# Side-chain changes in an antibody Fv against a Granulicella Hpt domain

The target is an Hpt domain-containing protein from Granulicella.

Target sequence: MAGGVTSPNEKTKALLASLWERNKPILLERLAVLNQAATADPLPPELKAEAASVAHKLAGTLGMFGHMAATRLAQELEATLEAETPDRTRLSKLATELRRNLPQL

Starting Fv, numbered sequentially along each chain: VH: QITLKESGPTLVKPTQTLTLTCTVSGFSLRKADIHWIRQPPGKALEWLGVIRLRGRTNYNAAFMSRLTITKDNSKNQVVLTMNNMDPVDTATYYCARNTAYIQALPYWGQGTLVTVSS VL: DIQMTQSPSSLSASVGDRVTITCKASQDINFQVAWYQQKPGKAPKLLIYDADILHTGVPDRFSGSGYGTDFTFTISSLQPEDIATYFCQQDFKSPWTFGQGTKLEIK

Modelled complex:
């Protein structure tokens, strides 16, 4: 462990960066599921349920890393997907806005 | 580093079945969606369909009755099968890839021209 | 299906000119438009995605704008190597659809 004069703030930032890197693969898979659900016409019930679960998990992860605009978009996606008949246009717009509110992964 | 390459017959007779293979390298098919697109000579591109990273397919309704897309993740291959070919199906066929955060198509194969003729 | 109507179908311009191409979607597609360059015998090359985001490695003389149904692609100062066909694509809803293209030539 190099860097013996590292502040607690710098150690915390390094840990969060490492956790972010380890979470990237699952974030990419979750985004792909949301994108699939957002463009599917019709939207199959099993994909709808999977996408709602994915949106929930994504909001939790994004919140943990402080991506608060993206967190709110993921929460809105979850709510939209949980409706009996999701608004397809809103679903598509939220998914694209989510991607625009994340750094390139 | 990321590459896609289409292979298969360049000449097919009417009514025959076309089989094209997209061989990929530099990424895992388990983590990518693969699209098939064609371009008739001098005409616009036509999206045929996609096979998603988890294996679900979505086809353009105009081709759905005669189109199948499958993949073998271990062989890095995606296969397009199109039944009942007709001279109007003459086109350059491409496989292409989007990413989870770019829904457009940043990666394309070089394309393969398929001619449908007696 | 969402139709993408591109104009003009062909365009002649001089090196250094500002070139503008438009694309109109048959329904609201948010900002889900991409722009491609295609040279004869080659696969399309992605230039712009999400209406206005420049793809990595693409020169900054290329730009895009628009939201809803009306989209614009601009080359700020035309270069000799920009001779190609350009086309838009929507990725808002399946099936993905492409404009018919604009053939760009040098005067």
């Amino acid at each position: 462990m190099a860097g013996g004069v590292t502040s607690p703030n710098e150690k915390t930032k390094a840990l969060l960066a490492s956790l972010w890197e380890r979470n990237k693969p699952i974030l990419l898979e979750r985004l792909a599921v949301l994108n699939q659900a957002a463009t599917a016409d019709p939207l199959p019930p099993e994909l709808k349920a999977e996408a709602a679960s994915v949106a929930h998990k994504l909001a939790g992860t994004l919140g943990m890393f402080g991506h608060m605009a993206a967190t709110r978009l993921a929460q809105e996606l979850e709510a939209t997907l949980e409706a009996e008949t999701p608004d397809r246009t809103r679903l598509s717009k939220l998914a694209t806005e989510l991607r625009r509110n994340l750094p390139q992964l | 580093q990321i590459t896609l390459k289409e292979s298969g017959p360049t000449l097919v007779k009417p009514t025959q079945t076309l089989t094209l293979t997209c061989t990929v390298s530099g990424f895992s098919l388990r983590k990518a969606d693969i699209h098939w697109i064609r371009q008739p000579p001098g005409k616009a591109l036509e999206w045929l369909g996609v096979i998603r990273l988890r294996g679900r397919t979505n086809y353009n309704a105009a081709f759905m009755s005669r189109l199948t897309i499958t993949k073998d993740n271990s062989k890095n291959q995606v296969v397009l099968t199109m039944n009942n070919m007709d001279p109007v199906d003459t086109a350059t066929y491409y496989c292409a890839r989007n990413t989870a955060y770019i829904q457009a198509l940043p990666y394309w194969g070089q394309g393969t021209l398929v001619t449908v003729s007696s | 299906d969402i139709q993408m109507t591109q104009s003009p179908s062909s365009l002649s311009a001089s090196v250094g000119d500002r070139v503008t191409i438009t694309c109109k979607a048959s329904q609201d597609i948010n900002f889900q438009v991409a722009w491609y360059q295609q040279k004869p015998g080659k696969a399309p090359k992605l230039l712009i995605y999400d209406a206005d985001i420049l793809h990595t490695g693409v020169p900054d003389r290329f730009s895009g704008s628009g939201y809803g149904t009306d989209f614009t692609f601009t080359i700020s100062s035309l270069q000799p190597e920009d001779i190609a066909t350009y086309f838009c694509q929507q990725d808002f809803k399946s099936p993905w659809t492409f404009g018919q293209g604009t053939k760009l030539e040098i005067k």

All structures and binding outcomes here are computed predictions, and none is an experimental measurement.

## 1. Heavy-chain R52K

Heavy-chain R52, in CDR-H2, rests against target Q36 and hydrogen-bonds to target T39. The change to lysine is predicted to weaken binding greatly, so the starting design stays. The mutant cannot be placed reliably on the target. Since lysine keeps the charge, the loss may reflect arginine's reach or its broad, flat end.

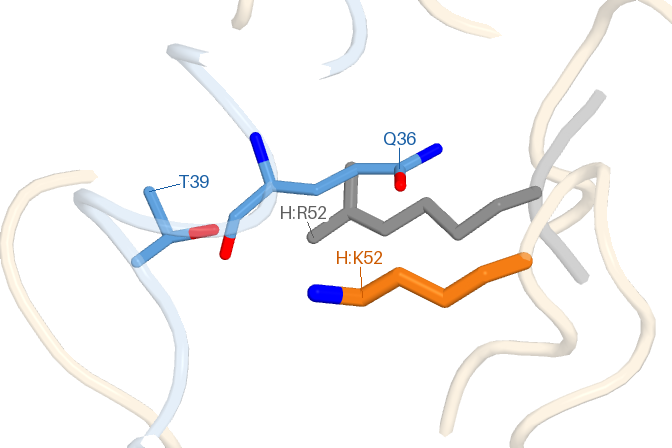
Heavy-chain R52K beside target Q36 and T39, with the old side chain in gray, the new one in orange and target residues in blue. Throughout, dashed lines are the polar contacts of just the one model drawn; the text goes by what most predictions agree on, which may be fewer bonds.

## 2. Heavy-chain R56N and A100M, light-chain N30S

Heavy-chain R56 touches target L47, and light-chain N30 touches target K93. Heavy-chain A100 sits against target L28 and L31, with a backbone hydrogen bond to target N35. The triple mutant underperforms in silico and is dropped. Its binding geometry is uncertain. Methionine may crowd the alanine's site, but the three effects cannot be separated.

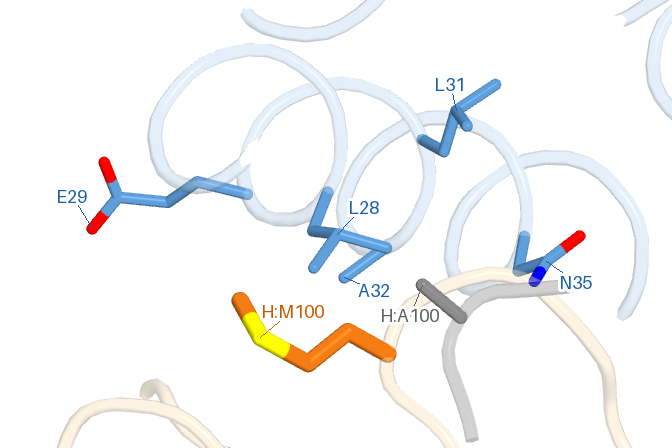
Heavy-chain A100M with target L28, E29, L31, A32 and N35.

## 3. Heavy-chain Q103H

In CDR-H3, heavy-chain Q103 lies against target N35 and R99. Histidine is predicted to be strongly deleterious and is not kept. No dependable contacts emerge, though a rigid ring may fit poorly between these neighbours.

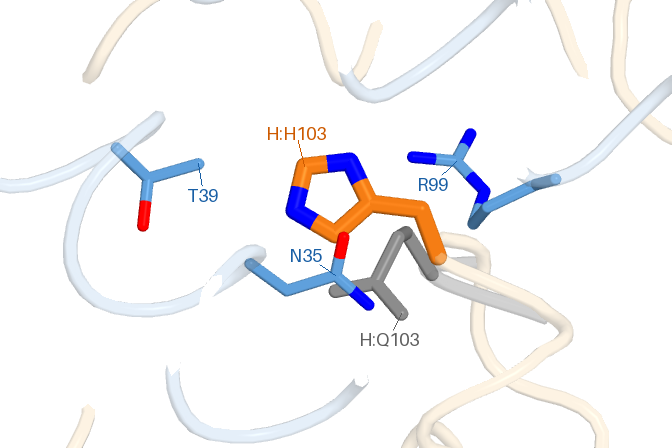
Heavy-chain Q103H with target N35, T39 and R99.

## 4. Light-chain F92S

The ring of light-chain F92, in CDR-L3, covers T89 and S92 on a target helix. The serine mutant underperforms by a wide margin in silico, and phenylalanine stays. The new complex is poorly defined, plausibly because a small polar side chain cannot bury the same surface.

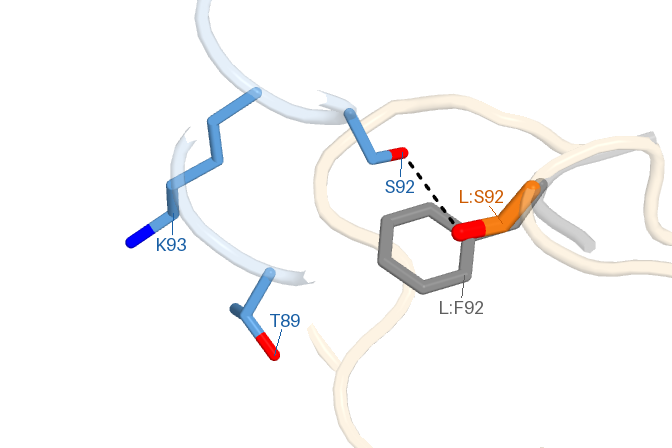
Light-chain F92S with target T89, S92 and K93.

## 5. Light-chain D50R

Light-chain D50, in CDR-L2, makes a backbone hydrogen bond to target R100. Reversing its charge is predicted to weaken binding sharply, and the change is discarded. The mutant's placement is unreliable, but repulsion from target R99 and R100 is a likely cause.

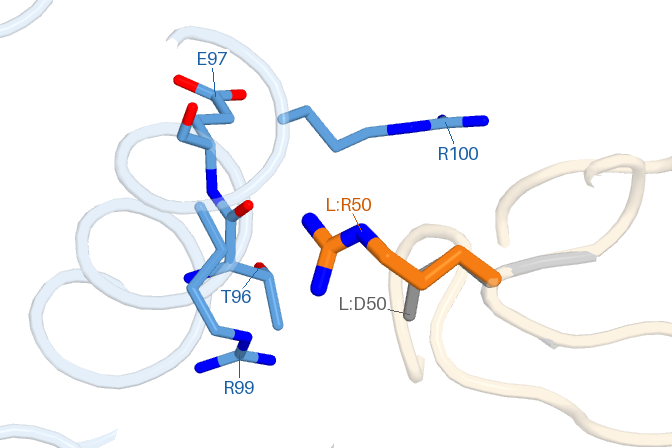
Light-chain D50R, overlaid on the earlier design's pose, with target T96, E97, R99 and R100.

## 6. Heavy-chain R56L and A100Y, light-chain D91Y

Heavy-chain R56 meets target L47, heavy-chain A100 meets target L28, L31 and N35, and light-chain D91 only grazes target T39. Together the changes are predicted to be highly deleterious, and none is kept. No clear binding mode appears. A second bulky replacement for heavy-chain A100 suggests limited room there, although neither is tested alone.

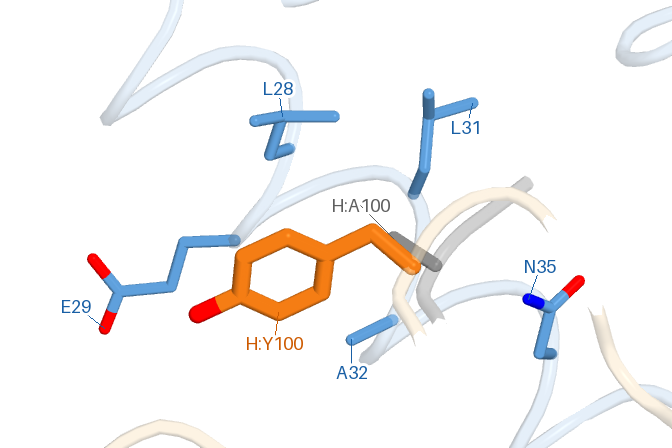
Heavy-chain A100Y with target L28, E29, L31, A32 and N35.

## 7. Heavy-chain R52H, light-chain Y49R and F92T

Heavy-chain R52 contacts target Q36 and T39, and light-chain F92 contacts target T89 and S92. Light-chain Y49, in the framework, has no consistent partner. This mutant underperforms in silico and is set aside. Its contacts are unresolved. Losing the phenylalanine ring may contribute, as in mutant 4, but so may either other change.

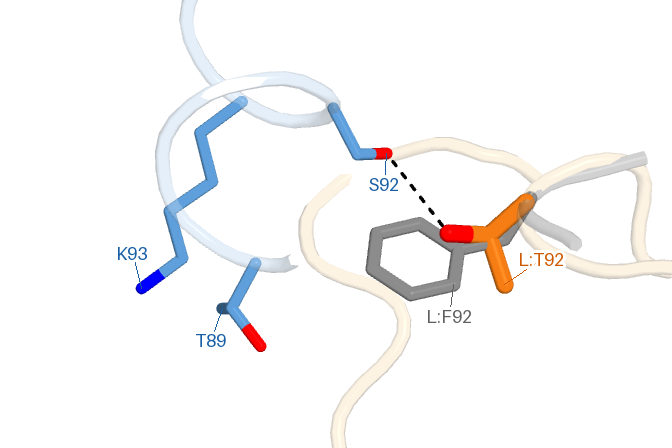
Light-chain F92T with target T89, S92 and K93.

## 8. Heavy-chain R54G

Heavy-chain R54, in CDR-H2, forms a salt bridge with target E50. Glycine is predicted to weaken binding, leaving the starting Fv as the best design so far. The modelled complex is uncertain, but glycine cannot form the ion pair and may also loosen the loop.

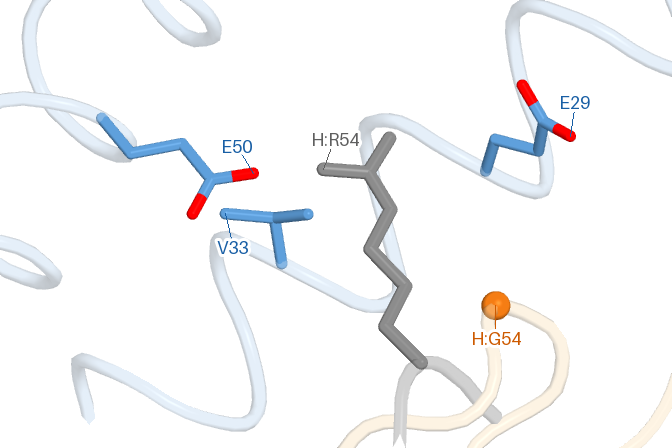
Heavy-chain R54G with target E29, V33 and E50.

## 9. Light-chain S94T

Light-chain S94, in CDR-L3, makes only glancing contact with target T39. The threonine mutant outperforms the start in silico and becomes the best design so far. Light-chain T94 makes a backbone-to-backbone hydrogen bond with target T39 and also hydrogen-bonds to the backbone of target D41. Its branched side chain may steady the loop in a shape that matches the target's main chain.

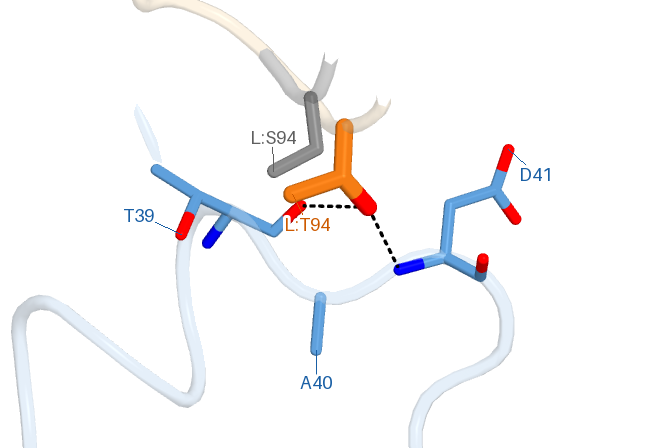
Light-chain S94T with target T39, A40 and D41.

## 10. Light-chain D91H

Light-chain D91, also in CDR-L3, just brushes target T39. Histidine is predicted to be neutral, and aspartate is retained. The new side chain is equally peripheral, which probably explains why losing the charge matters little.

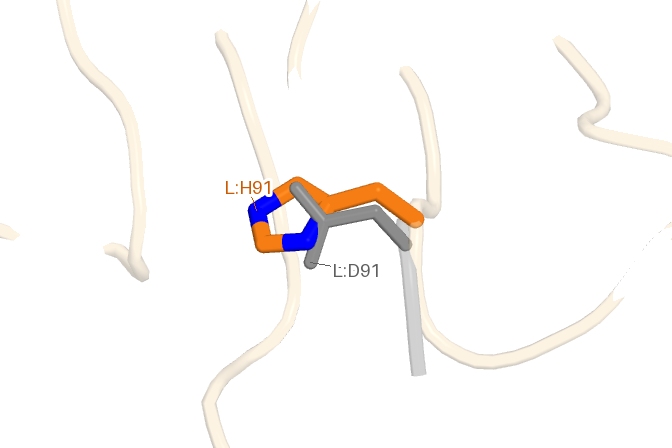
Light-chain D91H, with no target residue near enough to be drawn.

## 11. Light-chain D52R

Light-chain D52, in CDR-L2, forms a salt bridge with target R100. Arginine is predicted to strengthen binding and is carried forward. It loses the salt bridge and finds no stable partner, so the contacts do not explain the gain.

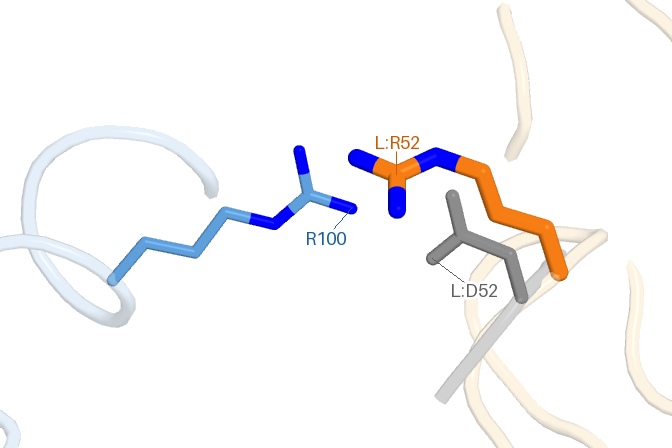
Light-chain D52R with target R100.

## 12. Light-chain D50R in the updated design

In the best design so far, light-chain D50 lightly touches target T96, R99 and R100. Arginine is again predicted to be strongly deleterious and is rejected. No trustworthy arrangement results. The same outcome in two backgrounds supports the idea that this basic patch repels a positive charge at light-chain position 50.

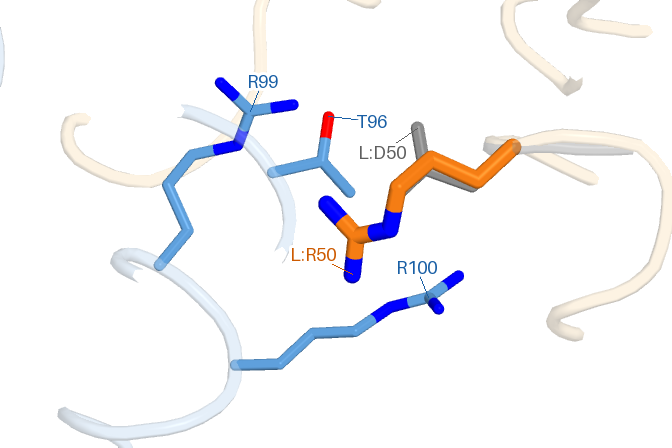
Light-chain D50R, overlaid on the earlier design's pose, with target T96, R99 and R100.

## 13. Heavy-chain Y101W and Q103E, light-chain I53W

Heavy-chain Y101 lies against target L28 and L105, and heavy-chain Q103 against target N35 and R99. Light-chain I53 skims target R100. The combination underperforms severely in silico and is dropped. Its orientation on the target is unclear. The tryptophans may be too large, or glutamate costly to bury, but no single change can be blamed.

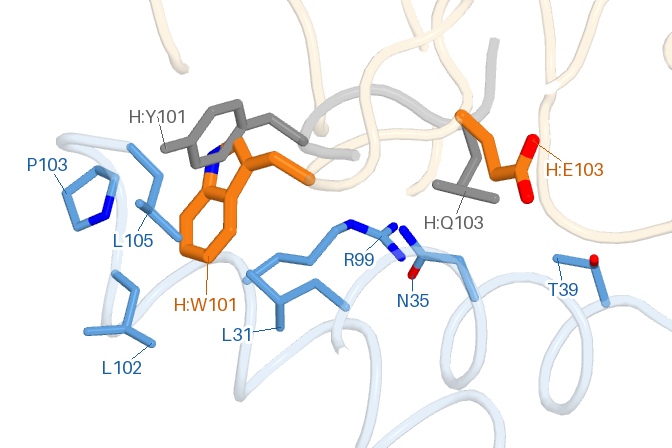
Heavy-chain Y101W and Q103E with target L31, N35, T39, R99, L102, P103 and L105.

## 14. Heavy-chain Q103V

Heavy-chain Q103, still beside target N35 and R99, now changes alone to valine. This is predicted to be beneficial and is kept. Valine touches the same residues, so a compact nonpolar group may suit the space better than glutamine, histidine or glutamate.

Elsewhere, heavy-chain K31 gains contact with target E29, and heavy-chain D33 touches and hydrogen-bonds to target Q36. Heavy-chain L53 leaves target E29 and A32, and heavy-chain R54 loses a salt bridge to target E29.

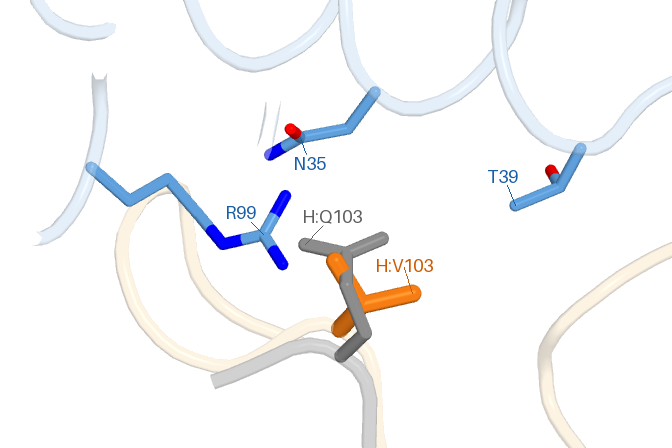
Heavy-chain Q103V with target N35, T39 and R99.

## 15. Heavy-chain R52W

Heavy-chain R52 now contacts target Q36 and L47 and forms a salt bridge with target E46. With tryptophan, the mutant outperforms the best design so far in silico and replaces it. The ring lies against target Q36 and A40. A broad, flat surface, which lysine lacks and histidine offers less of, may matter more here than charge.

Heavy-chain L53 also settles onto target A32 and V33, and heavy-chain R54 regains its bridge to target E29. The recent contacts of heavy-chain K31 and D33 disappear.

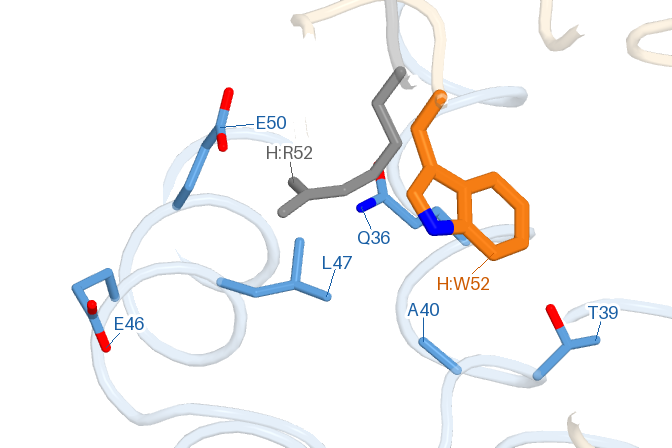
Heavy-chain R52W with target Q36, T39, A40, E46, L47 and E50.

## 16. Light-chain R52D

Light-chain R52 now sits near the like charge of target R100, and this change restores the original aspartate. The reversal is predicted to be neutral, so arginine stays. Aspartate recovers the salt bridge with target R100, and heavy-chain Y101 gains contact with target Q104. Taken with mutant 11, this suggests that the ion pair adds little, perhaps because water solvates both charges about as well.

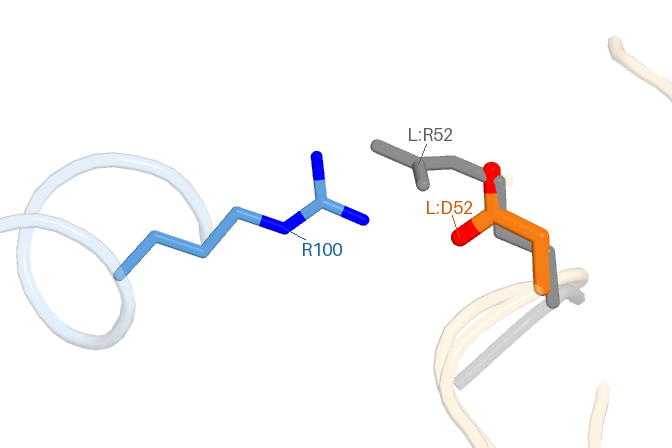
Light-chain R52D with target R100.

## 17. Heavy-chain Y101M, light-chain F31V and W96F

At this stage heavy-chain Y101 touches target L28 and L31, light-chain F31 grazes target R100, and light-chain W96 rests on target T39. The three changes are predicted to strengthen binding, and all are kept.

Heavy-chain M101 reaches target L28, R99, L102 and L105 and makes a backbone hydrogen bond to target R100. Light-chain V31 brushes target T96, while light-chain F96 keeps the contact with target T39. Light-chain D50 gains a salt bridge to target R100, which is no longer close to light-chain R52. Flexible methionine may fit the leucine-rich patch well, but the credit belongs to the set.

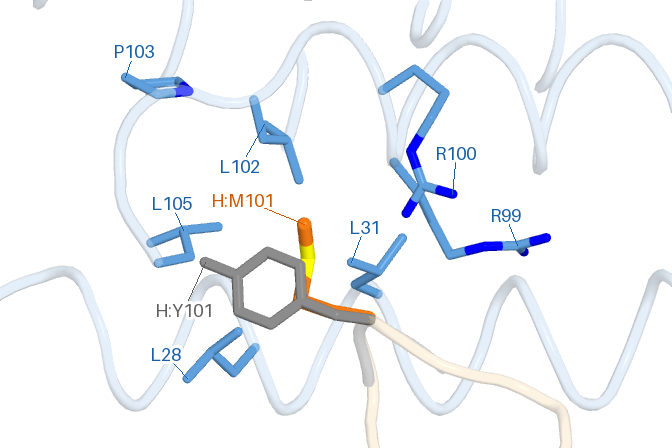
Heavy-chain Y101M with target L28, L31, R99, R100, L102, P103 and L105.

## The resulting design and what the target favors

Mutant 17 is the best design overall. It far outperforms the start in silico, and its interface is predicted with confidence. It carries heavy-chain R52W, Y101M and Q103V with light-chain F31V, D52R, S94T and W96F.

Final sequence: VH: QITLKESGPTLVKPTQTLTLTCTVSGFSLRKADIHWIRQPPGKALEWLGVIWLRGRTNYNAAFMSRLTITKDNSKNQVVLTMNNMDPVDTATYYCARNTAMIVALPYWGQGTLVTVSS VL: DIQMTQSPSSLSASVGDRVTITCKASQDINVQVAWYQQKPGKAPKLLIYDARILHTGVPDRFSGSGYGTDFTFTISSLQPEDIATYFCQQDFKTPFTFGQGTKLEIK

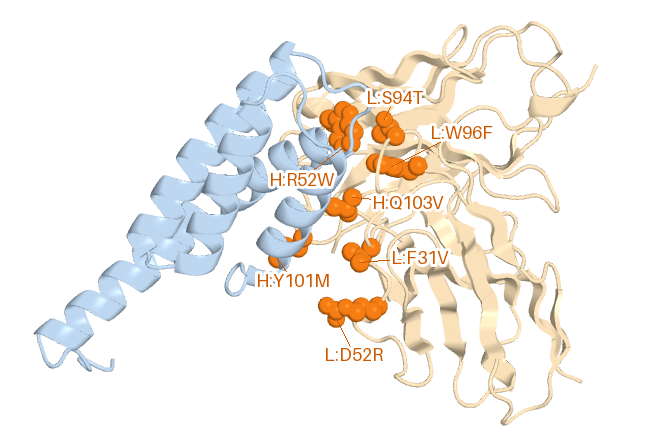
The whole final complex, with the target in pale blue, the binder in pale orange and side chains that differ from the start as orange spheres.

In the heavy chain, the predictions favor a broad aromatic at position 52 against target Q36 and A40, and arginine at 54 facing target E50. They favor compact valine at 103 beside target N35 and R99. Alanine at 100 and methionine at 101 appear to suit the leucines around target L28, though that evidence comes only from combined changes.

In the light chain, they favor aspartate at 50 opposite target R99 and R100, phenylalanine at 92 over target T89 and S92, and threonine at 94 along the backbone of target T39 and D41. A negative charge appears dispensable at light-chain positions 52 and 91.

The predictions disfavor arginine at light-chain 50, a small polar residue at light-chain 92, lysine at heavy-chain 52, glycine at heavy-chain 54 and histidine at heavy-chain 103. Less certainly, they also disfavor bulk at heavy-chain 100.